Antibody variants against an HNH endonuclease

The target is an HNH endonuclease from Hyphomicrobiales, possibly a single domain of the protein. Its site combines helical surface with neighboring loops.

Target sequence: MPGTFRPKGAPSRKEQNREADDRRGSASKRGYNHRWSKARDTHLRRSPICIGCEAIGRTQAATVVDHVDPHHGDSAKFWDTSMWQSCCKWHHDSVKQQLEAMYAAGRIPLSELWLNSETAQRIATGLLG

Starting antibody Fv: VH: QVQLQESGPGLVKPSETLSLTCTVSGFGGIRIRYHWVRQAPGKGLEWLGVINIYGNSNYNTPFTSRLTISVDTSKNQFSLKLSSVTAADTAVYYCARSYNGVFEHWGQGTLVTVSS VL: EIVLTQSPDFQSVTPKEKVTITCRASQSVSLLLHWYQQKPDQSPKLLIKHASQLESGIPSRFSGSGSGTDFTLTINSLEAEDAATYYCQQVHQFPLTFGQGTKLEIK

Modelled complex:
């Protein structure tokens, strides 16, 4: 029960187990991050133009792979590549944030979280205008 | 198989408006763009402008005052109007379709001659 | 405006030889550069997309390389049917631009 602190001397059995779990988690996280980095770069090579800018008649290199469906830690959603979209930082930070807030409030369906949706275009042109 | 076909008059008088239509076998989805490109006899390729199915367009700088590109999704067509033409506008005009910035599909081209 | 400068403007070549055409951009276009072949009285035909990706149906003797400002199209063993004019194109920013072209003829 209580994690009694032992400021000097060998760590407790719980502390030793926690340290081992952290090491295993760190190695797993490094492998996970490498897989994401490679998959992200592959997607950007295949879809190198911000789809939001594209829809409103502009051209801008994409630098972000955004998850259309907010995954909130759900690995199945995270790796569903059919729901990945390439975008510039401005679309990600400005337009997608507003779309996600509207979606969380139940005001738009999931399909409008695409950065080239009609809702996304209205937000983008309104912000630029 | 996507197909594009240019149509319009082959002869236009100076100072008049050059008008072309591109008929597409089927408009693509929201990530497809439609372009006009021209090539004067013996010269290289010159991009004129682009439009998407929402009507958002962008024109090459020398043409911003003379060029209009329009889309009619109900007819699977997009069009070019170039006003105040001169002999310098004599060229083969191509329509093209792009996805991810790649122009994979081109029309066969149509020669437009500007002459009295 | 991004200017694309091809080299050479013209080359007379012998079949089965290796041909190299370069395209230099006035500023970085990342990988957003394509190569086209155009034969007389024909529309341009896409060969290479995104600097190095061979288009489906194009013979493997064609290849592309480069990024940023310096790009190369290579024809590894020229065939008579490769006599044509070749263009690079950038799609990194508007206005979209083409190189001036490189004409290849058979000796």
């Amino acid at each position: 029960m209580p994690g009694t602190f032992r400021p000097k001397g060998a760590p407790s059995r719980k502390e030793q187990n926690r340290e081992a779990d952290d090491r295993r988690g760190s190695a797993s996280k490094r492998g996970y991050n490498h897989r994401w980095s490679k998959a992200r770069d592959t997607h950007l090579r295949r879809s190198p133009i911000c789809i939001g800018c594209e829809a409103i008649g502009r051209t801008q290199a994409a630098t972000v792979v955004d998850h259309v469906d907010p995954h909130h830690g759900d690995s199945a959603k995270f790796w569903d590549t059919s729901m990945w979209q390439s975008c510039c930082k401005w679309h990600h930070d400005s337009v997608k944030q507003q779309l996600e807030a509207m979606y969380a409030a139940g005001r738009i369906p999931l399909s409008e979280l695409w950065l080239n949706s009609e809702t996304a275009q209205r937000i983008a042109t309104g912000l630029l205008g | 198989q996507v197909q594009l076909q240019e149509s319009g008059p082959g002869l236009v008088k100076p100072s008049e408006t050059l008008s072309l239509t591109c008929t597409v076998s089927g408009f693509g989805g929201i990530r497809i763009r439609y372009h006009w490109v021209r090539q004067a006899p013996g010269k290289g390729l010159e991009w004129l402008g682009v439009i998407n199915i929402y009507g958002n367009s962008n024109y090459n700088t020398p043409f911003t005052s003379r060029l209009t590109i329009s889309v009619d999704t109900s007819k699977n067509q997009f069009s070019l109007k170039l006003s105040s033409v001169t002999a310098a506008d004599t060229a083969v005009y191509y329509c093209a379709r792009s996805y991810n910035g790649v122009f994979e599909h081109w029309g066969q081209g149509t020669l437009v001659t500007v002459s009295s | 405006e991004i200017v694309l400068t091809q080299s050479p403007d013209f080359q007379s070549v012998t079949p089965k030889e290796k041909v190299t055409i370069t395209c230099r951009a006035s500023q970085s276009v990342s990988l957003l550069l394509h190569w086209y072949q155009q034969k007389p009285d024909q529309s341009p035909k896409l060969l290479i997309k995104h600097a190095s990706q061979l288009e489906s149906g194009i013979p493997s003797r064609f290849s592309g390389s480069g990024s940023g400002t310096d790009f190369t199209l290579t024809i590894n063993s020229l065939e008579a049917e490769d006599a044509a004019t070749y263009y690079c194109q950038q799609v990194h920013q508007f206005p979209l631009t083409f190189g001036q072209g490189t004409k290849l003829e058979i000796k």

Numbering runs sequentially along each chain, without an antibody numbering scheme. The site lies within target L44 to A61, together with N116 and Q121. All structures and binding effects here are computed predictions, and none is a laboratory measurement.

1. Light-chain S52, in CDR-L2, has no steady target contact. What does S52->D do?

Result: The mutation is expected to help and enters the working design. D52 makes no steady contact either, but light-chain H50 gains a hydrogen bond to the target R45 backbone. A negative charge may suit the surroundings of that arginine.

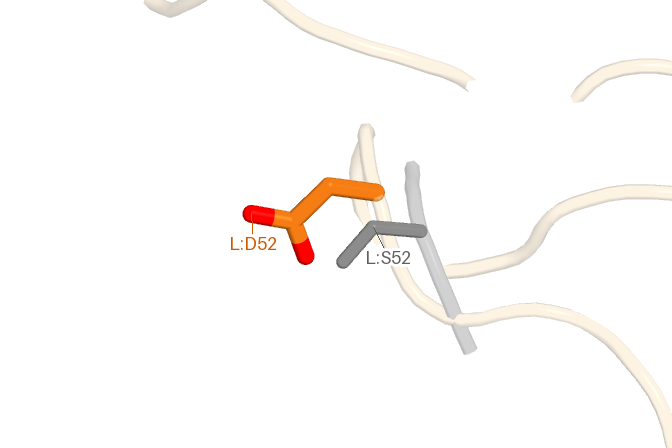
Light-chain S52->D is shown with the old side chain gray and the new one orange; target residues, blue in other close-ups, are too distant to draw. The close-ups each come from a single predicted structure, whose polar contacts are dashed; the discussion ignores those that don't recur across predictions.

2. Heavy-chain R31 hydrogen-bonds to target S47, rests against I51 and forms a salt bridge with E54. Heavy-chain G101 grazes target I49, and light-chain H92 grazes target T59 and A61. How does heavy-chain R31->K + heavy-chain G101->P + light-chain H92->A fare?

Result: It is far inferior by the score, with no reliably modelled complex. Lysine keeps the charge but may lack arginine's reach, although no single mutation can be blamed.

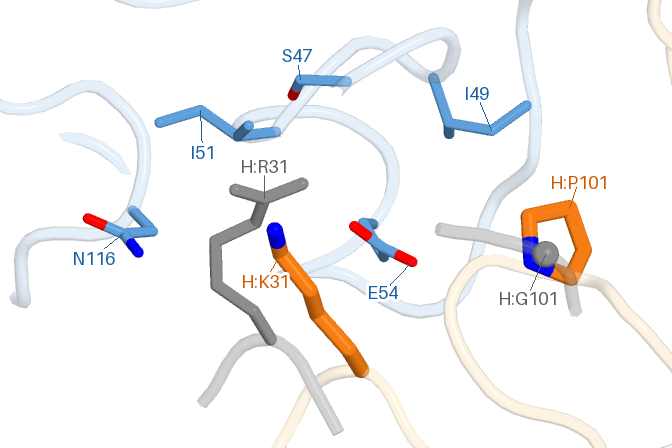
Heavy-chain R31->K + G101->P is shown with target S47, I49, I51 and E54.

3. Heavy-chain I30, in CDR-H1, lies against target N116. What follows from I30->L?

Result: This is expected to hurt greatly, and the antibody's placement becomes uncertain. Both side chains are hydrophobic and equal in size, so isoleucine's branching may matter.

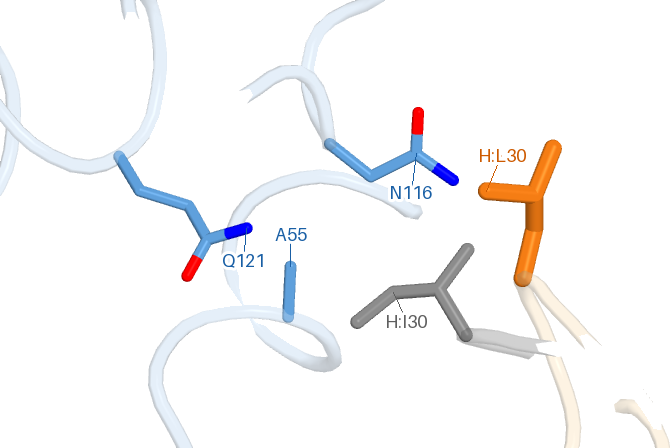
Heavy-chain I30->L appears beside target A55, N116 and Q121.

4. What if heavy-chain R31, which contacts target S47, I51 and E54, undergoes R31->L?

Result: By the score, the design is far inferior, and it has no dependable pose. Leucine can supply neither the salt bridge nor a side-chain hydrogen bond, a likely cause.

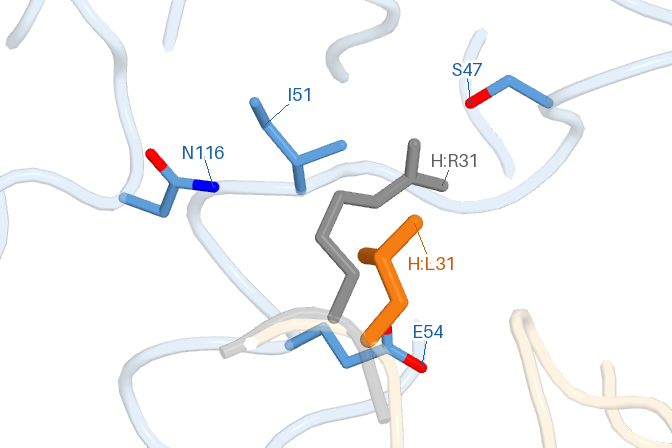
Heavy-chain R31->L is drawn with target S47, I51 and E54.

5. Light-chain F94, in CDR-L3, sits against target R58 and T59. How does F94->Y compare?

Result: It is inferior by the score. Y94 keeps that packing, and the light chain gains contacts with target R45 and A61. However, heavy-chain R33 and N52 lose hydrogen bonds to the target backbone, and heavy-chain Y54 leaves target Q121. The larger side chain may tilt the antibody at the heavy chain's expense.

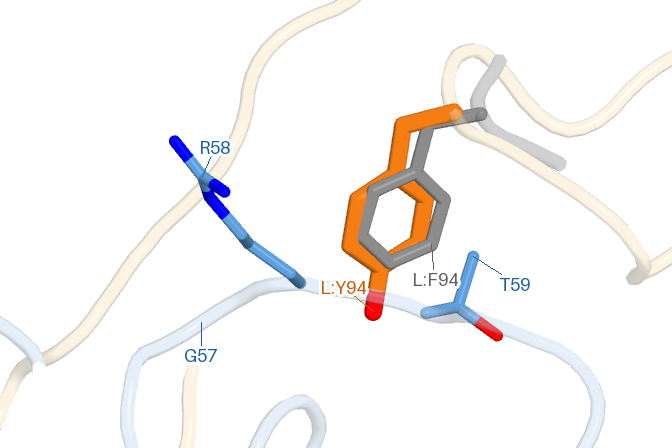
Light-chain F94->Y is shown near target G57, R58 and T59.

6. Heavy-chain R33 leans on target E54 and hydrogen-bonds to the target R58 backbone. What is the effect of R33->Y?

Result: The mutation is expected to hurt badly, and no trustworthy pose emerges. A rigid, neutral ring probably cannot replace a flexible, positive donor beside a glutamate.

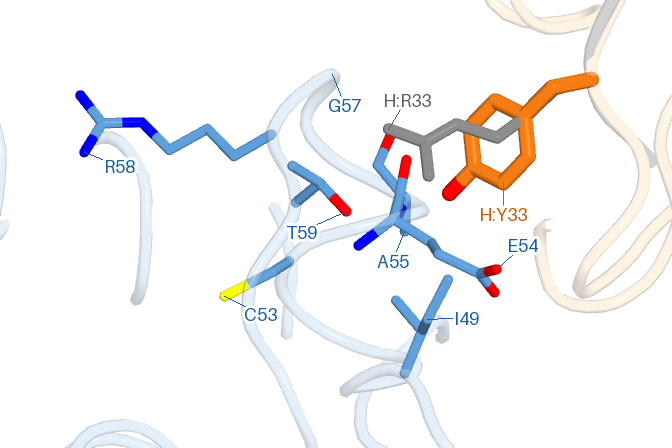
Heavy-chain R33->Y is overlaid on the earlier pose, with target E54, R58 and T59.

7. Light-chain Q93 only brushes target T59. What happens with Q93->Y?

Result: The design is far inferior by the score and cannot be placed with confidence. The faint original contact does not explain so large an effect.

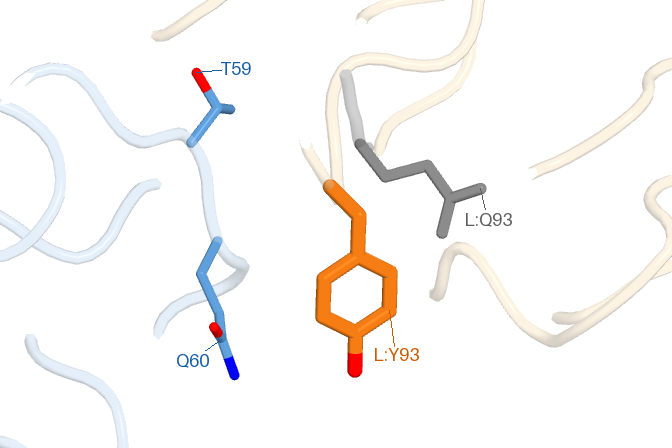
Light-chain Q93->Y appears with target T59 and Q60.

8. Light-chain L32, in CDR-L1, rests on target P48. How does L32->E fare?

Result: It is expected to hurt severely, leaving the pose unresolved. Burying a charge against proline's nonpolar ring is probably costly.

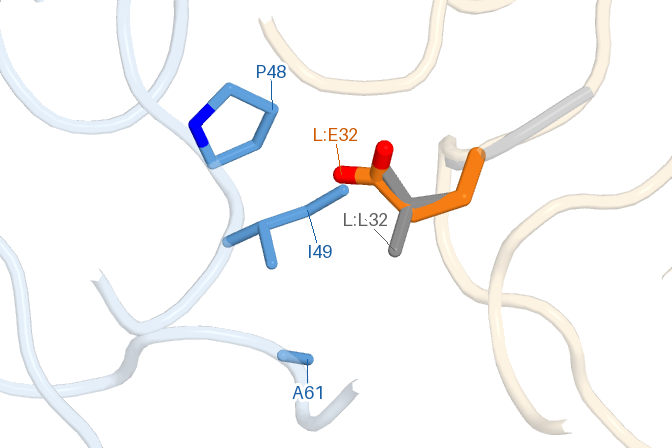
Light-chain L32->E is overlaid on the earlier pose, beside target P48, I49 and A61.

9. Heavy-chain I30 and Y54 meet target N116 and Q121, respectively. Heavy-chain N100 hydrogen-bonds to the target R46 backbone and lies against S47 and P48. What does heavy-chain I30->S + Y54->R + N100->L do?

Result: The combination is far inferior by the score, without a reliable pose. Lost packing or the loss of asparagine's hydrogen bond could contribute, but the effects cannot be separated.

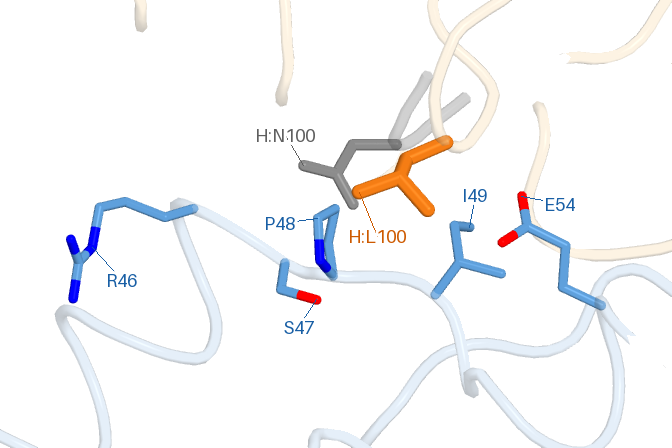
Heavy-chain N100->L is drawn with target R46, S47 and P48.

10. Light-chain F94 still lies against target R58 and T59. What about F94->T?

Result: This is expected to help and joins light-chain D52 in the working design. T94 keeps the packing and hydrogen-bonds to the target T59 backbone, including through its own backbone. Heavy-chain R33 gains a hydrogen bond to target T59, light-chain H92 pairs backbones with target A61, and light-chain L32 also reaches A61. Light-chain H50 loses its bond to target R45. A smaller side chain may let CDR-L3 settle closer to the target loop.

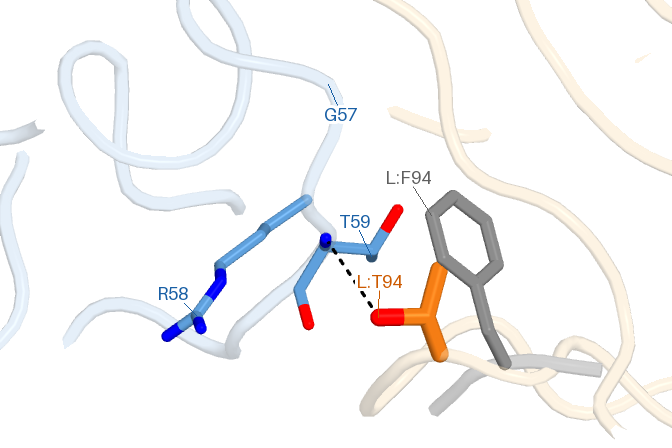
Light-chain F94->T is shown beside target G57, R58 and T59.

11. Light-chain H92 now both presses on target A61 and pairs with its backbone. How does H92->Q compare?

Result: It is inferior by the score. Q92 retains the backbone bond but loses the packing, suggesting that a ring fits better here. Elsewhere, heavy-chain Y54 leaves target Q121, heavy-chain R31 gains packing against target E54, and light-chain T94 trades packing on target T59 for a hydrogen bond.

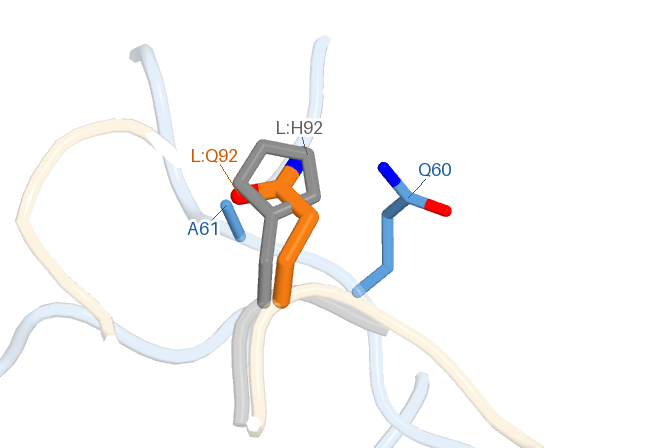
Light-chain H92->Q appears with target Q60 and A61.

12. Heavy-chain N58 skims target G57 and R58. Light-chain L32 contacts target P48, I49 and A61, while light-chain H50 also meets P48. What follows from heavy-chain N58->H + light-chain L32->H + light-chain H50->A?

Result: Together they are expected to hurt greatly. Heavy-chain H58 remains peripheral, light-chain H32 keeps only target P48, and light-chain A50 has no lasting contact. Thinner packing around the proline is a plausible cause, though no mutation is tested alone.

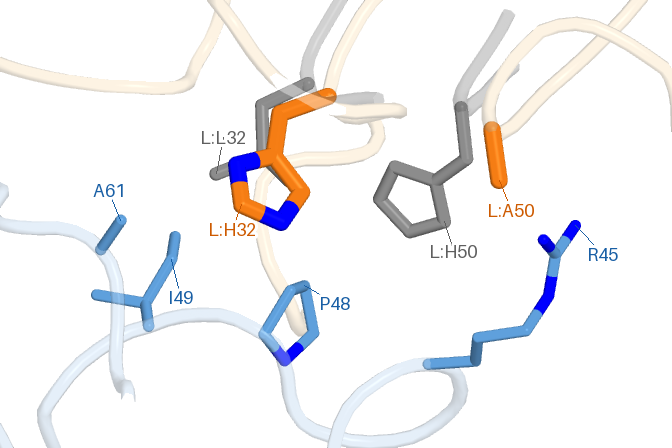
Light-chain L32->H + H50->A is drawn with target R45, P48, I49 and A61.

13. Heavy-chain I30 meets target N116, heavy-chain V50 grazes target G57, and light-chain H50 rests on target P48. How does heavy-chain I30->Y + heavy-chain V50->S + light-chain H50->L fare?

Result: By the score it is far inferior, and its placement is uncertain. The sensitivity of heavy-chain I30 in design 3 suggests one cause, but the other mutations may contribute.

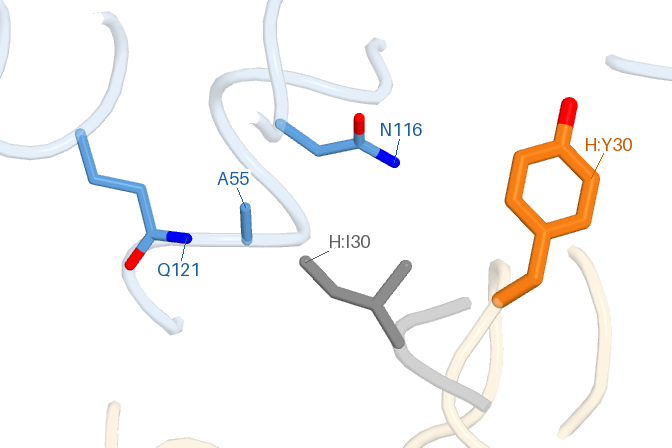
Heavy-chain I30->Y is overlaid on the earlier pose, near target A55, N116 and Q121.

14. Light-chain L31 lies against target R45. Light-chain H92 contacts target A61, and light-chain T94 contacts target R58 and T59, both with backbone pairing. What does light-chain L31->Y + H92->F + T94->D do?

Result: It is superior by the score and becomes the working design. Y31 hydrogen-bonds to the backbone of target L44 and R45 and covers R45 and P48. F92 and D94 preserve their predecessors' contacts, with D94 adding a hydrogen bond to target T59. The added bonds and packing probably contribute, but the credit belongs to the set.

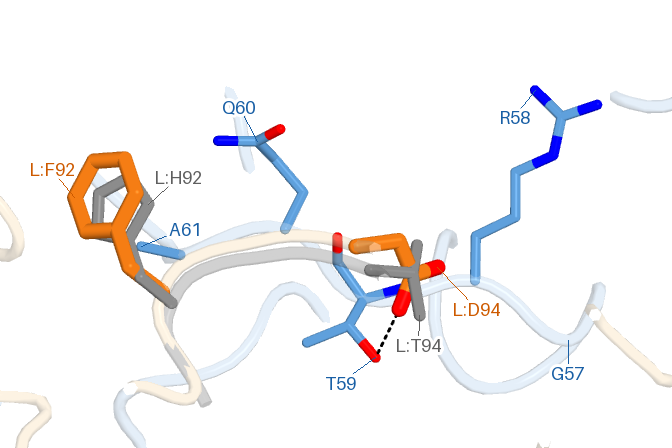
Light-chain T94->D + H92->F is shown with target R58, T59, Q60 and A61.

15. Light-chain Y31 bonds to the backbone of target L44 and R45 and lies over R45 and P48. What is the effect of Y31->W?

Result: The two are about level by the score, so the working design keeps tyrosine. W31 rests against target L44 and R45 without the hydrogen bonds. Its broader ring may compensate for their loss.

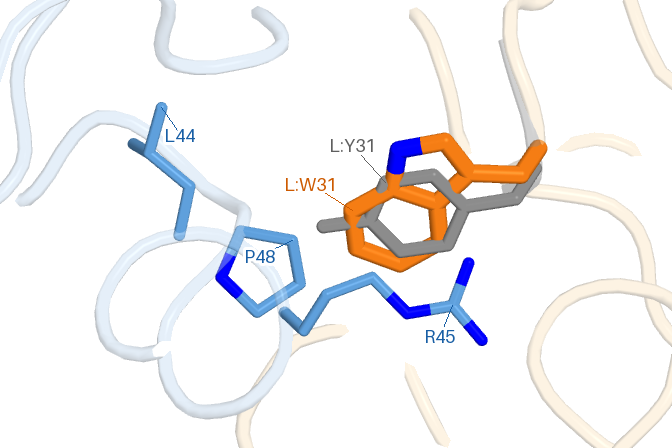
Light-chain Y31->W appears beside target L44, R45 and P48.

Design 14 is the best overall, far superior to the start by the score and with a confidently predicted interface. Relative to the start, it carries light-chain L31->Y + S52->D + H92->F + F94->D.

Final sequence: VH: QVQLQESGPGLVKPSETLSLTCTVSGFGGIRIRYHWVRQAPGKGLEWLGVINIYGNSNYNTPFTSRLTISVDTSKNQFSLKLSSVTAADTAVYYCARSYNGVFEHWGQGTLVTVSS VL: EIVLTQSPDFQSVTPKEKVTITCRASQSVSYLLHWYQQKPDQSPKLLIKHADQLESGIPSRFSGSGSGTDFTLTINSLEAEDAATYYCQQVFQDPLTFGQGTKLEIK

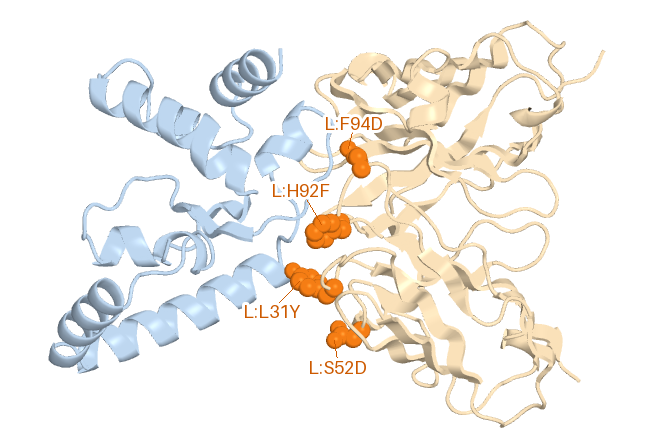
The whole final complex shows the target in pale blue, the antibody in pale orange and side chains that differ from the start as orange spheres.

On the heavy chain, the predictions favor keeping I30 and the arginines R31 and R33 beside target E54. Heavy-chain N52, N56 and N100 supply hydrogen bonds to the target backbone, and heavy-chain Y54 meets target Q121, although none of these four is varied alone.

On the light chain, they favor an aromatic at 31, nonpolar leucine at 32 against target P48, and aspartate at 52, which forms a salt bridge with target R45 in the final model. A ring at light-chain 92 and a small polar or acidic residue at 94 appear to suit backbone pairing with target A61 and T59. The predictions argue against replacing those heavy-chain arginines, putting a negative charge against target P48, thinning the packing around it, or placing tyrosine at light-chain 93 or 94.